# A nanobody against a helix-and-loop site on a tetratricopeptide repeat protein

A surface that mixes exposed hydrophobic groups with charged side chains poses a double problem. A binder has to cover the first without stranding the second away from water or a polar partner. The site considered here, on a tetratricopeptide repeat protein from Streptomyces, is such a surface, and the binder is a nanobody of 125 residues.

Target sequence: MDSTDVERRMAEAATTEEHGRYREAALLYAQLGKDVQARYGRFDPRALDAFEGVARSIRKSATT

Starting nanobody: QVQLVESGGGSVQAGGSLRLSCVASGDTSGISVYGWFRQAPGKEREGVAALLAASRITYYADSVKGRFTVSLDNAKNTVYLQMNSLKPEDTALYYCAAARAGSGSGSGLGAWSYWGQGTQVTVSA

A model of the two together, with the target as the first chain:
């Protein structure tokens, strides 16, 4: 997985979130964050950004 | 254009505590994550702690978990690292770092966009 793949999967998760599919978006963000950590290290900020997406999507799924 | 300035480093005996500060200035509104890193002589720079700016969720290296706490004071644009129960192996130059969401021009540590100049922490036995 290279940086182009990371960007593509981040955009897929973001589009899913934008369409209101919050549980699916959270799963996409979580898998991406784990994959980035496994490839690039625990403190790669793209992994941390993906985990912010998880937290945000879960919060949105709990509200209206 | 974000500047990060660390302070609070110094010398302390094992078992002691220090609190590092990192003041962020400039266009900080787009920062998605803050991090603390350290580098001991002859070693590679390593992650110590990170904080998600929006959710405030925190992450720690296993070697510091339970001893170090990262926090953010938004009013002061200041990130803190509270270091308790310090050990000689914590001796290092400590760096504050920040990244914007969607910055993808690097990988691993190289993906962090902004770095401070570092503050030295020395822990004597």

All structures and binding effects described here come from computation, and none has been observed experimentally. Residues are numbered sequentially along each chain, without an antibody numbering scheme.

The site centres on a target loop, G41 to D44, and the helix after it, which presents P45, R46, L48, D49, F51 and E52. The nanobody approaches with all three CDR loops and part of its framework. Each candidate is made from the current lead, initially the starting design, and compared with it.

## The hydrophobic patch around target F43 and L48

The first candidate, A50D/L52Y in CDR2, ranks far lower. In the current lead, binder A50 rests against target F43, and binder L52 against L48 and E52. The edited nanobody has no reliably modelled placement, so its contacts cannot be read. A carboxylate beside an aromatic ring and a bulkier residue at 52 are both plausible liabilities.

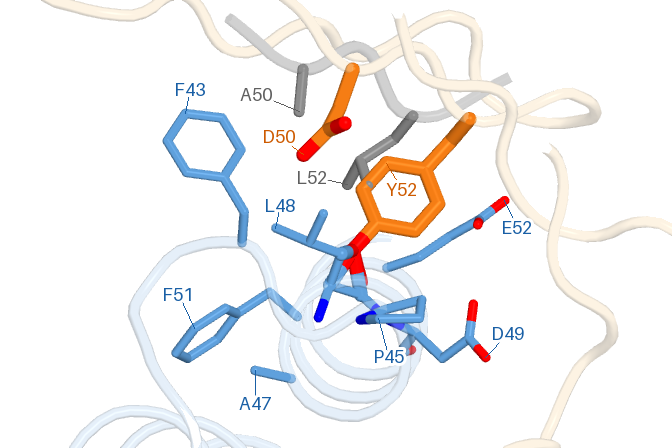
A50D/L52Y near target F43, L48 and E52, with old side chains in gray, new ones in orange and target residues in blue. Here and below, any dashes link polar atoms that lie close in one sampled model; only those that persist from model to model count as bonds in the text.

W112R, in CDR3, is predicted to impair binding severely. The tryptophan covers target P45 and L48 while hydrogen bonding to the backbone of F43. With arginine, the position of the nanobody becomes uncertain. Arginine can donate hydrogen bonds too, but a flexible, charged chain is probably a poor substitute for a ring on this nonpolar surface.

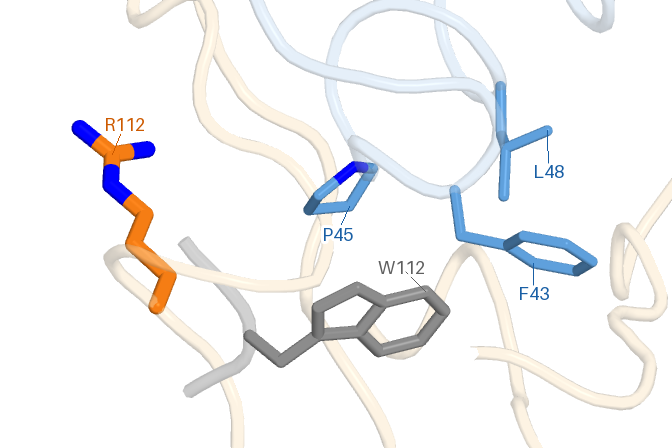
W112R, laid onto the earlier design's pose, beside target F43, P45 and L48.

## CDR2, from target E52 to R42

With S55N, the modelled interaction gets much weaker. Binder S55 hydrogen bonds to target E52 through both its backbone and its hydroxyl, whereas asparagine only grazes the glutamate. The longer amide apparently cannot reproduce the serine's close geometry.

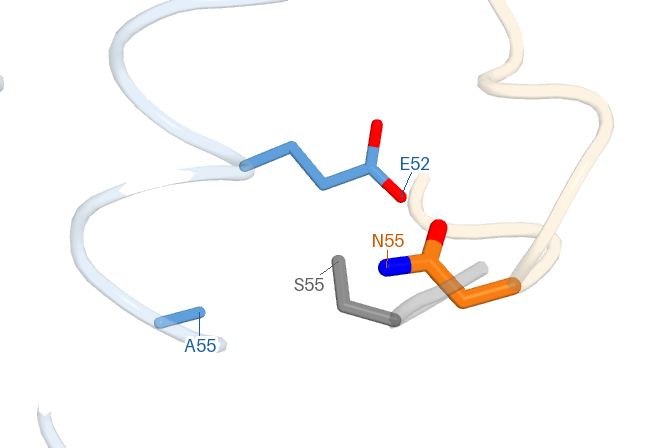
S55N beside target E52 and A55.

Y59L/S107N is expected to help, and it becomes the current lead. Binder Y59 lies against target L48 and F51, while the leucine settles against R42 and F43. In CDR3, N107 keeps the serine's contact with target Y40 and adds hydrogen bonds to S3 and R46. Either the relocated nonpolar contact or the amide's longer reach could account for the gain.

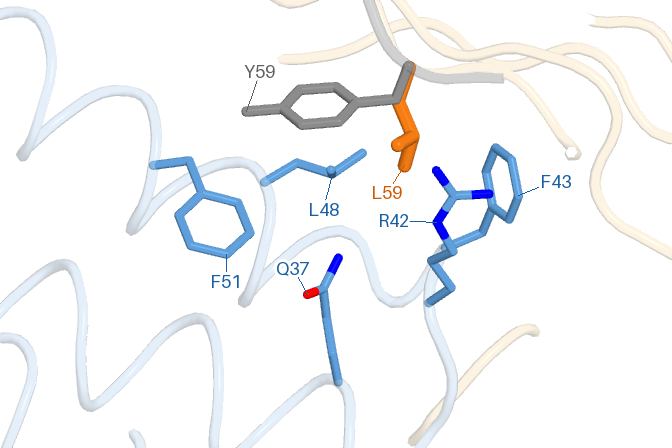
Y59L among target Q37, R42, F43, L48 and F51.

S55D ranks far below the new lead. The serine's hydrogen bonds to target E52 give way to a close approach of negative charges. Binder A61 gains contact with F43, while binder V33 loses P45. Repulsion probably adds to the cost, but the neutral asparagine also fares badly, which points to a need for the small hydroxyl itself.

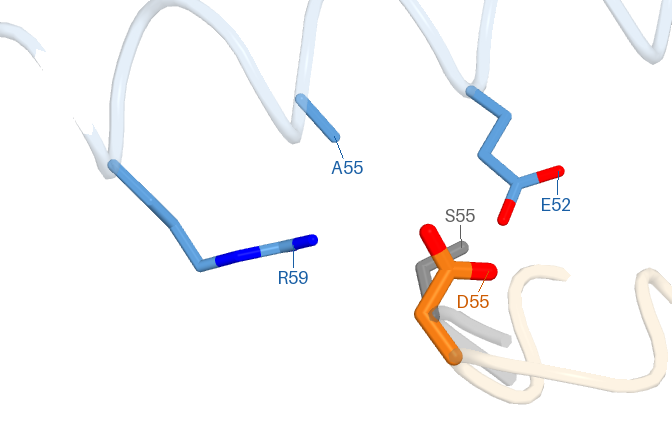
S55D near target E52, A55 and R59.

## CDR3 along target Y40, D44 and R46

G106R/N107R/G108K is expected to hurt. In the current lead, binder G106 skims target S3 and R46, N107 bonds to both, and the backbone of G108 bonds to D44. None of the new residues holds a lasting contact, although binder A54 gains a backbone bond to E52. Long cationic chains may be unwelcome so near target R46, even with an aspartate close by.

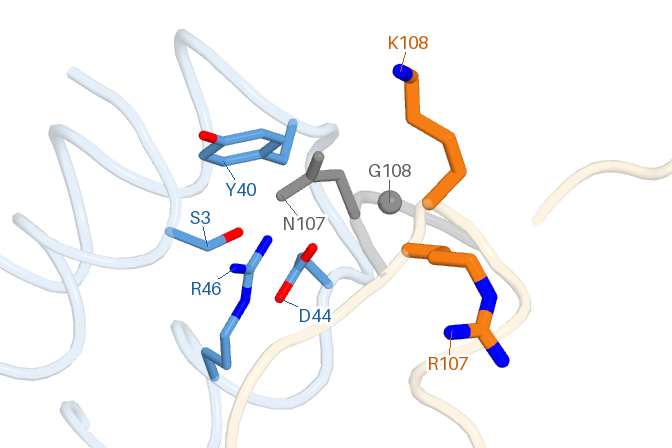
N107R and G108K near target S3, Y40, D44 and R46.

## Target R42 and F43 and the flanking contacts

The modelled interaction gets far weaker with L59Q/A99P/N107L. Binder Q59 stays against target R42 and hydrogen bonds to Q37, but gives up F43. P99 touches P45, as the alanine does. L107 cannot make the asparagine's hydrogen bonds and leaves the target, and the G108 bond to D44 also goes. The new bond to Q37 seems small compensation for these losses.

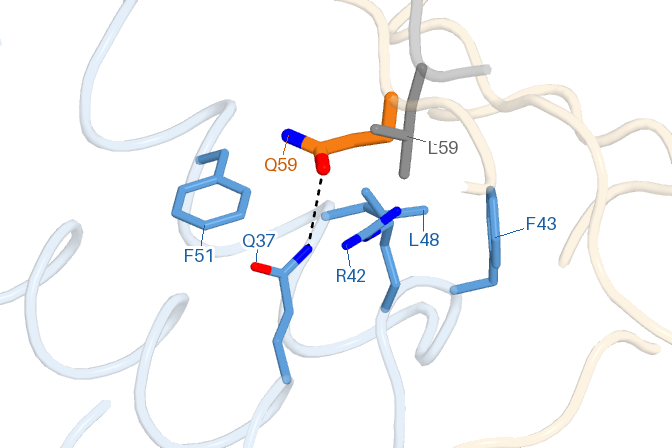
L59Q among target Q37, R42, F43, L48 and F51.

L59Y/W112F is predicted to impair binding greatly. The restored tyrosine returns to target L48 and F51, leaving R42 and F43. Binder F112 still covers P45, but it has no side-chain donor for the backbone of F43. Both edits thus withdraw from the same target residue, and their separate costs are unknown.

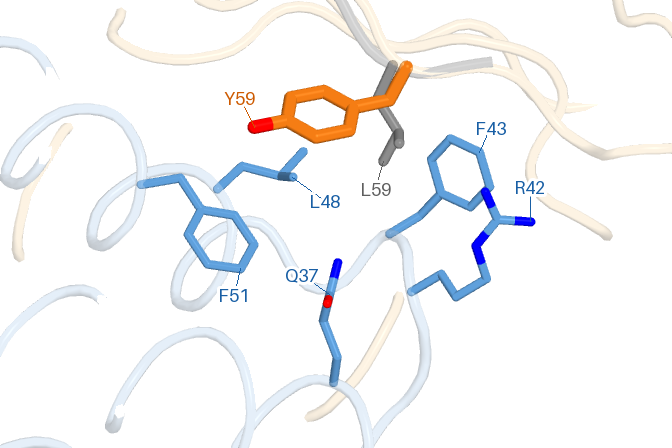
L59Y with target Q37, R42, F43, L48 and F51.

L59A/G102S/G108L also ranks much lower. Alanine at 59 scarcely reaches target F43, and S102, like the glycine, only brushes D49. L108 loses the bond to D44 and finds no replacement. Binder L109 gains contact with R46, but S32 releases D49, and N107 releases S3 and Y40. Lost packing at 59 and a displaced CDR3 may both contribute.

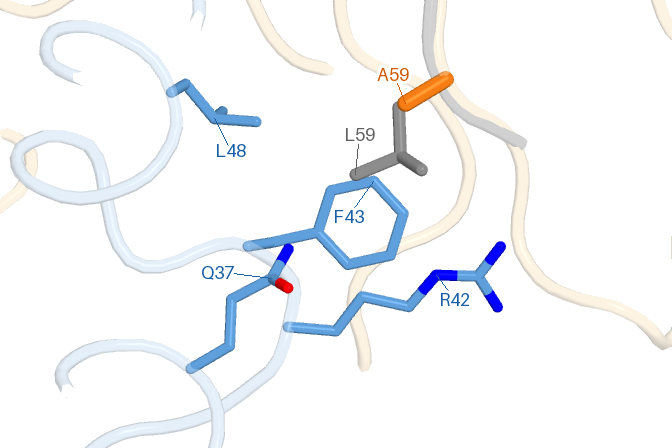
L59A near target Q37, R42, F43 and L48.

L59I/A99L/S105Q is expected to hurt considerably. Binder I59 keeps target R42 and F43 and adds L48, L99 extends from P45 to D49, and Q105 comes just within reach of E7, where the serine has no stable contact. The backbones of binder A53 and A54 gain bonds to E52, while N107 loses R46 and V33 loses P45. The contacts do not readily explain so large a drop, though a leucine against the D49 carboxylate may be unfavorable.

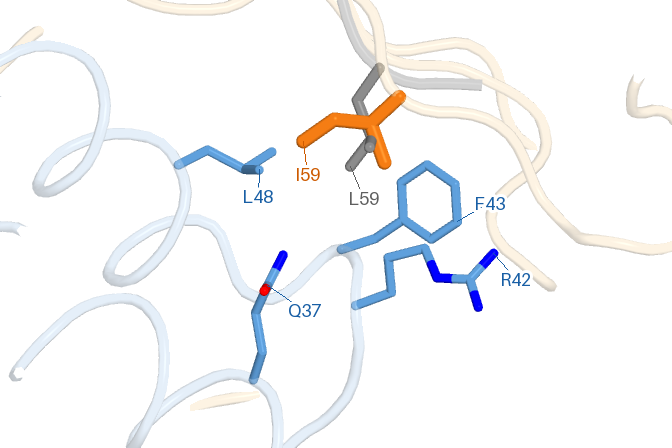
L59I beside target Q37, R42, F43 and L48.

## CDR1 and CDR2 against target D49 and E52

S32Q, in CDR1, makes the modelled interaction much weaker. Binder S32 hydrogen bonds to target D49, whereas glutamine makes only glancing contact with D49 and E52. The backbone bond from binder S55 to E52 disappears as well, suggesting that extra length here disturbs the neighboring loop.

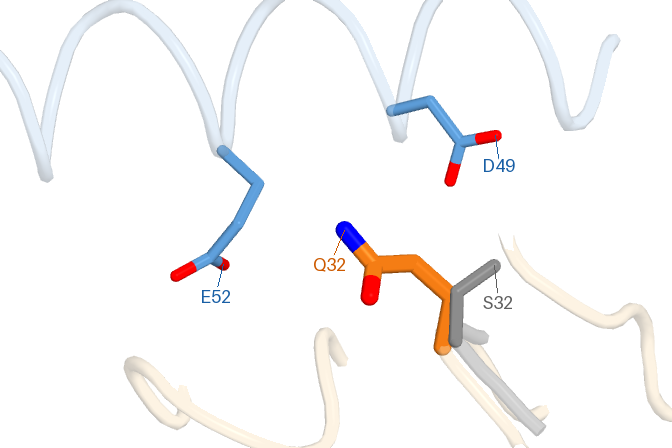
S32Q beside target D49 and E52.

S32R/L59V/G106L falls far down the ranking. Despite its complementary charge, binder R32 hardly meets target D49, and the serine's bond is lost. V59 keeps R42 and F43 and adds L48. L106 loses the glycine's faint contacts, and N107 no longer bonds to S3 or R46. The result fits a preference for a short donor at 32, although the other edits may share the cost.

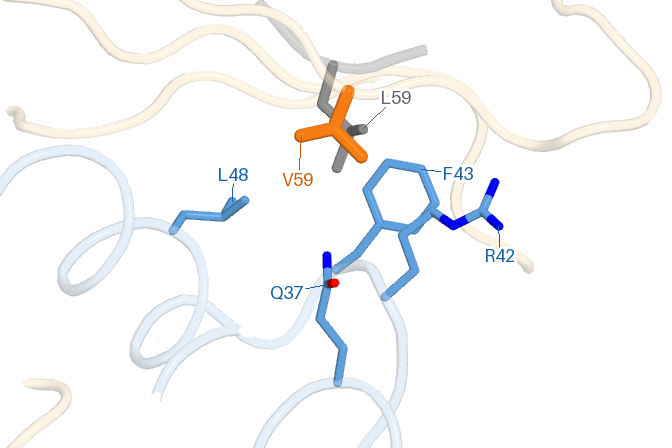
L59V among target Q37, R42, F43 and L48.

For L52W/A54R/G106D, the prediction is strongly impaired binding. Binder W52 retains target L48 and E52 and bonds to the L48 backbone, but loses the leucine's contact with F51. R54 only skims E52, which the alanine sits against. D106 gains hydrogen bonds to S3 and Y40, while binder N107 loses S3 and S55 loses its backbone bond to E52. Added bulk in CDR2 may outweigh the new polar contacts.

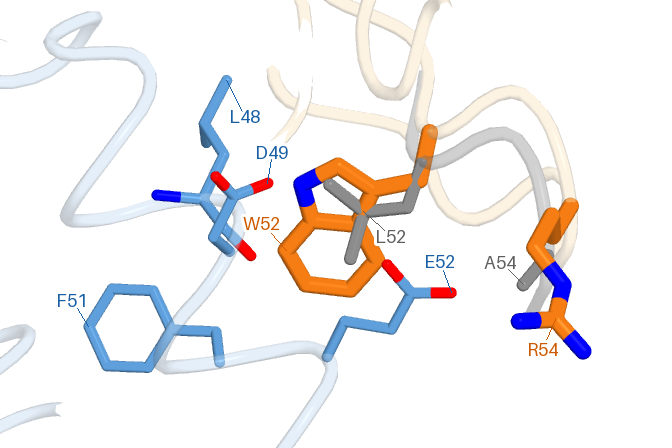
L52W and A54R near target L48, D49, F51 and E52.

V33T/A54G ranks lower. Binder V33 touches both target P45 and L48, whereas the similarly shaped but more polar threonine keeps only L48. Glycine at 54 gives up the contact with E52. Each edit removes a methyl group, so the loss of small nonpolar contacts is a reasonable explanation.

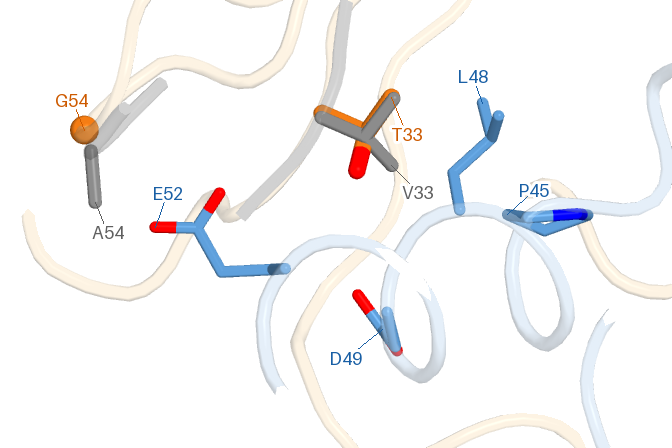
V33T and A54G near target P45, L48, D49 and E52.

## CDR3 around target D44 and P45

G108P is expected to hurt. Proline has no backbone NH, and the glycine's hydrogen bond to target D44 is replaced by contact with Y40. Binder N107 loses S3 and Y40, and V33 loses P45. New backbone bonds from binder A54 to E52 and from G102 to D49 apparently do not compensate. Like lysine and leucine at this position, proline leaves D44 without its partner.

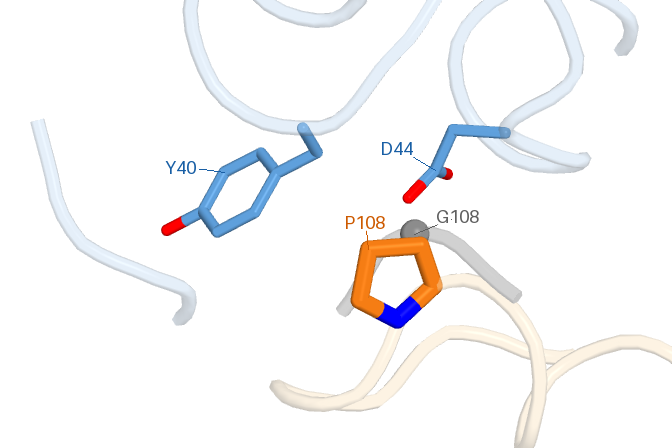
G108P beside target Y40 and D44.

A99H is predicted to improve binding and takes over as the current lead. Histidine preserves the alanine's contact with target P45 and adds a hydrogen bond to D49. Elsewhere, binder A54 gains a backbone bond to E52 and V33 loses P45. This single edit probably succeeds because imidazole offers both a face for the proline and a donor for the carboxylate, which neither leucine nor proline can do.

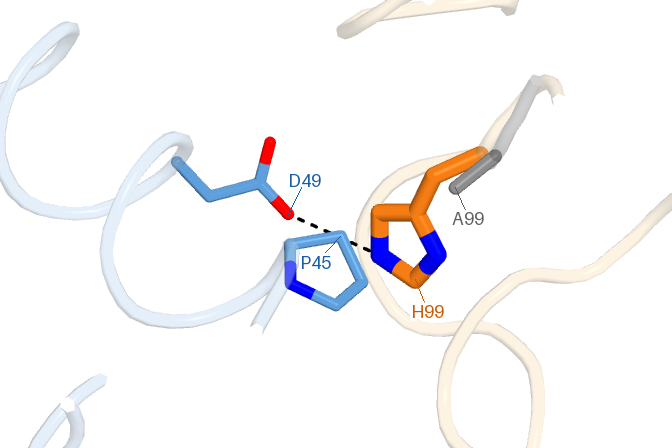
A99H beside target P45 and D49.

With L52M/G108T/W112Y, the modelled interaction gets stronger, and all three edits are kept. Binder M52 spans target L48, F51 and E52, where the leucine in the current lead reaches only L48 and E52. T108 replaces the glycine's backbone bond with a side-chain bond to D44, nestles against that residue and also bonds to the Y40 backbone. Y112 preserves the tryptophan's P45 contact and its bond to the F43 backbone. Binder V33 regains P45 and G106 bonds to S3, while N107 lets go of Y40 and R46. No edit can be credited alone.

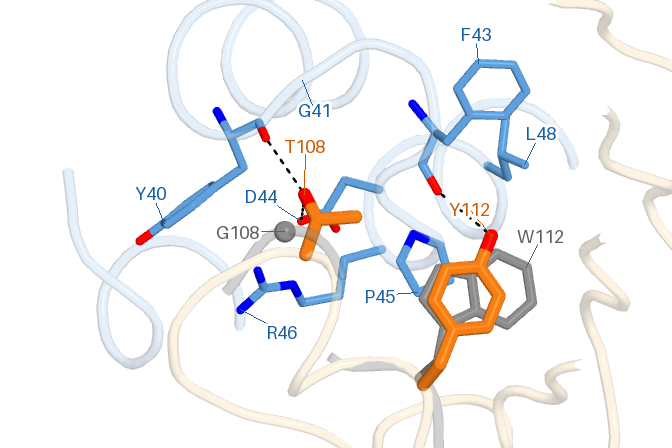
G108T and W112Y among target Y40, F43, D44 and P45.

## The whole interface

The best design overall carries L52M/Y59L/A99H/S107N/G108T/W112Y. It ranks far higher than the starting nanobody, and its interface is predicted with confidence.

Final nanobody: QVQLVESGGGSVQAGGSLRLSCVASGDTSGISVYGWFRQAPGKEREGVAALMAASRITLYADSVKGRFTVSLDNAKNTVYLQMNSLKPEDTALYYCAAHRAGSGSGNTLGAYSYWGQGTQVTVSA

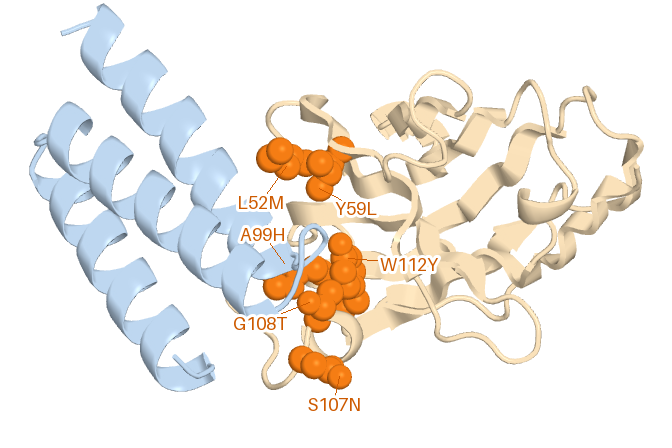
The final complex, with the target in pale blue, the binder in pale orange and side chains that differ from the start as orange spheres.

The predictions favor modestly sized nonpolar side chains over target F43, P45, L48 and F51: binder V33, A50, M52 and L59, supported by A111. Position 112 appears to need an aromatic ring with a donor for the F43 backbone, either tyrosine or tryptophan. In the framework, binder D62 forms a salt bridge with target R42 and the Y60 backbone bonds to it, though neither position is varied here.

At the target's carboxylates, the predictions favor compact hydrogen-bond donors: binder S32 and H99 for D49, S55 for E52, and T108 for D44. Glycine at 106 lets the backbone meet S3 and R46. The preferences for M52, L59 and T108 are less certain, since each arrives with other edits, and N107 has no steady contact in the final model.

The models argue against lengthening either serine, placing an acid beside target E52, putting arginine at 112, or losing the donor at 108. Large aromatics at 52 and long cations at 106 to 108 appear only in lower-ranking combinations. Opposite charge or additional contacts alone do not secure stronger predicted binding: this site favors side chains whose length and polarity fit their immediate partners.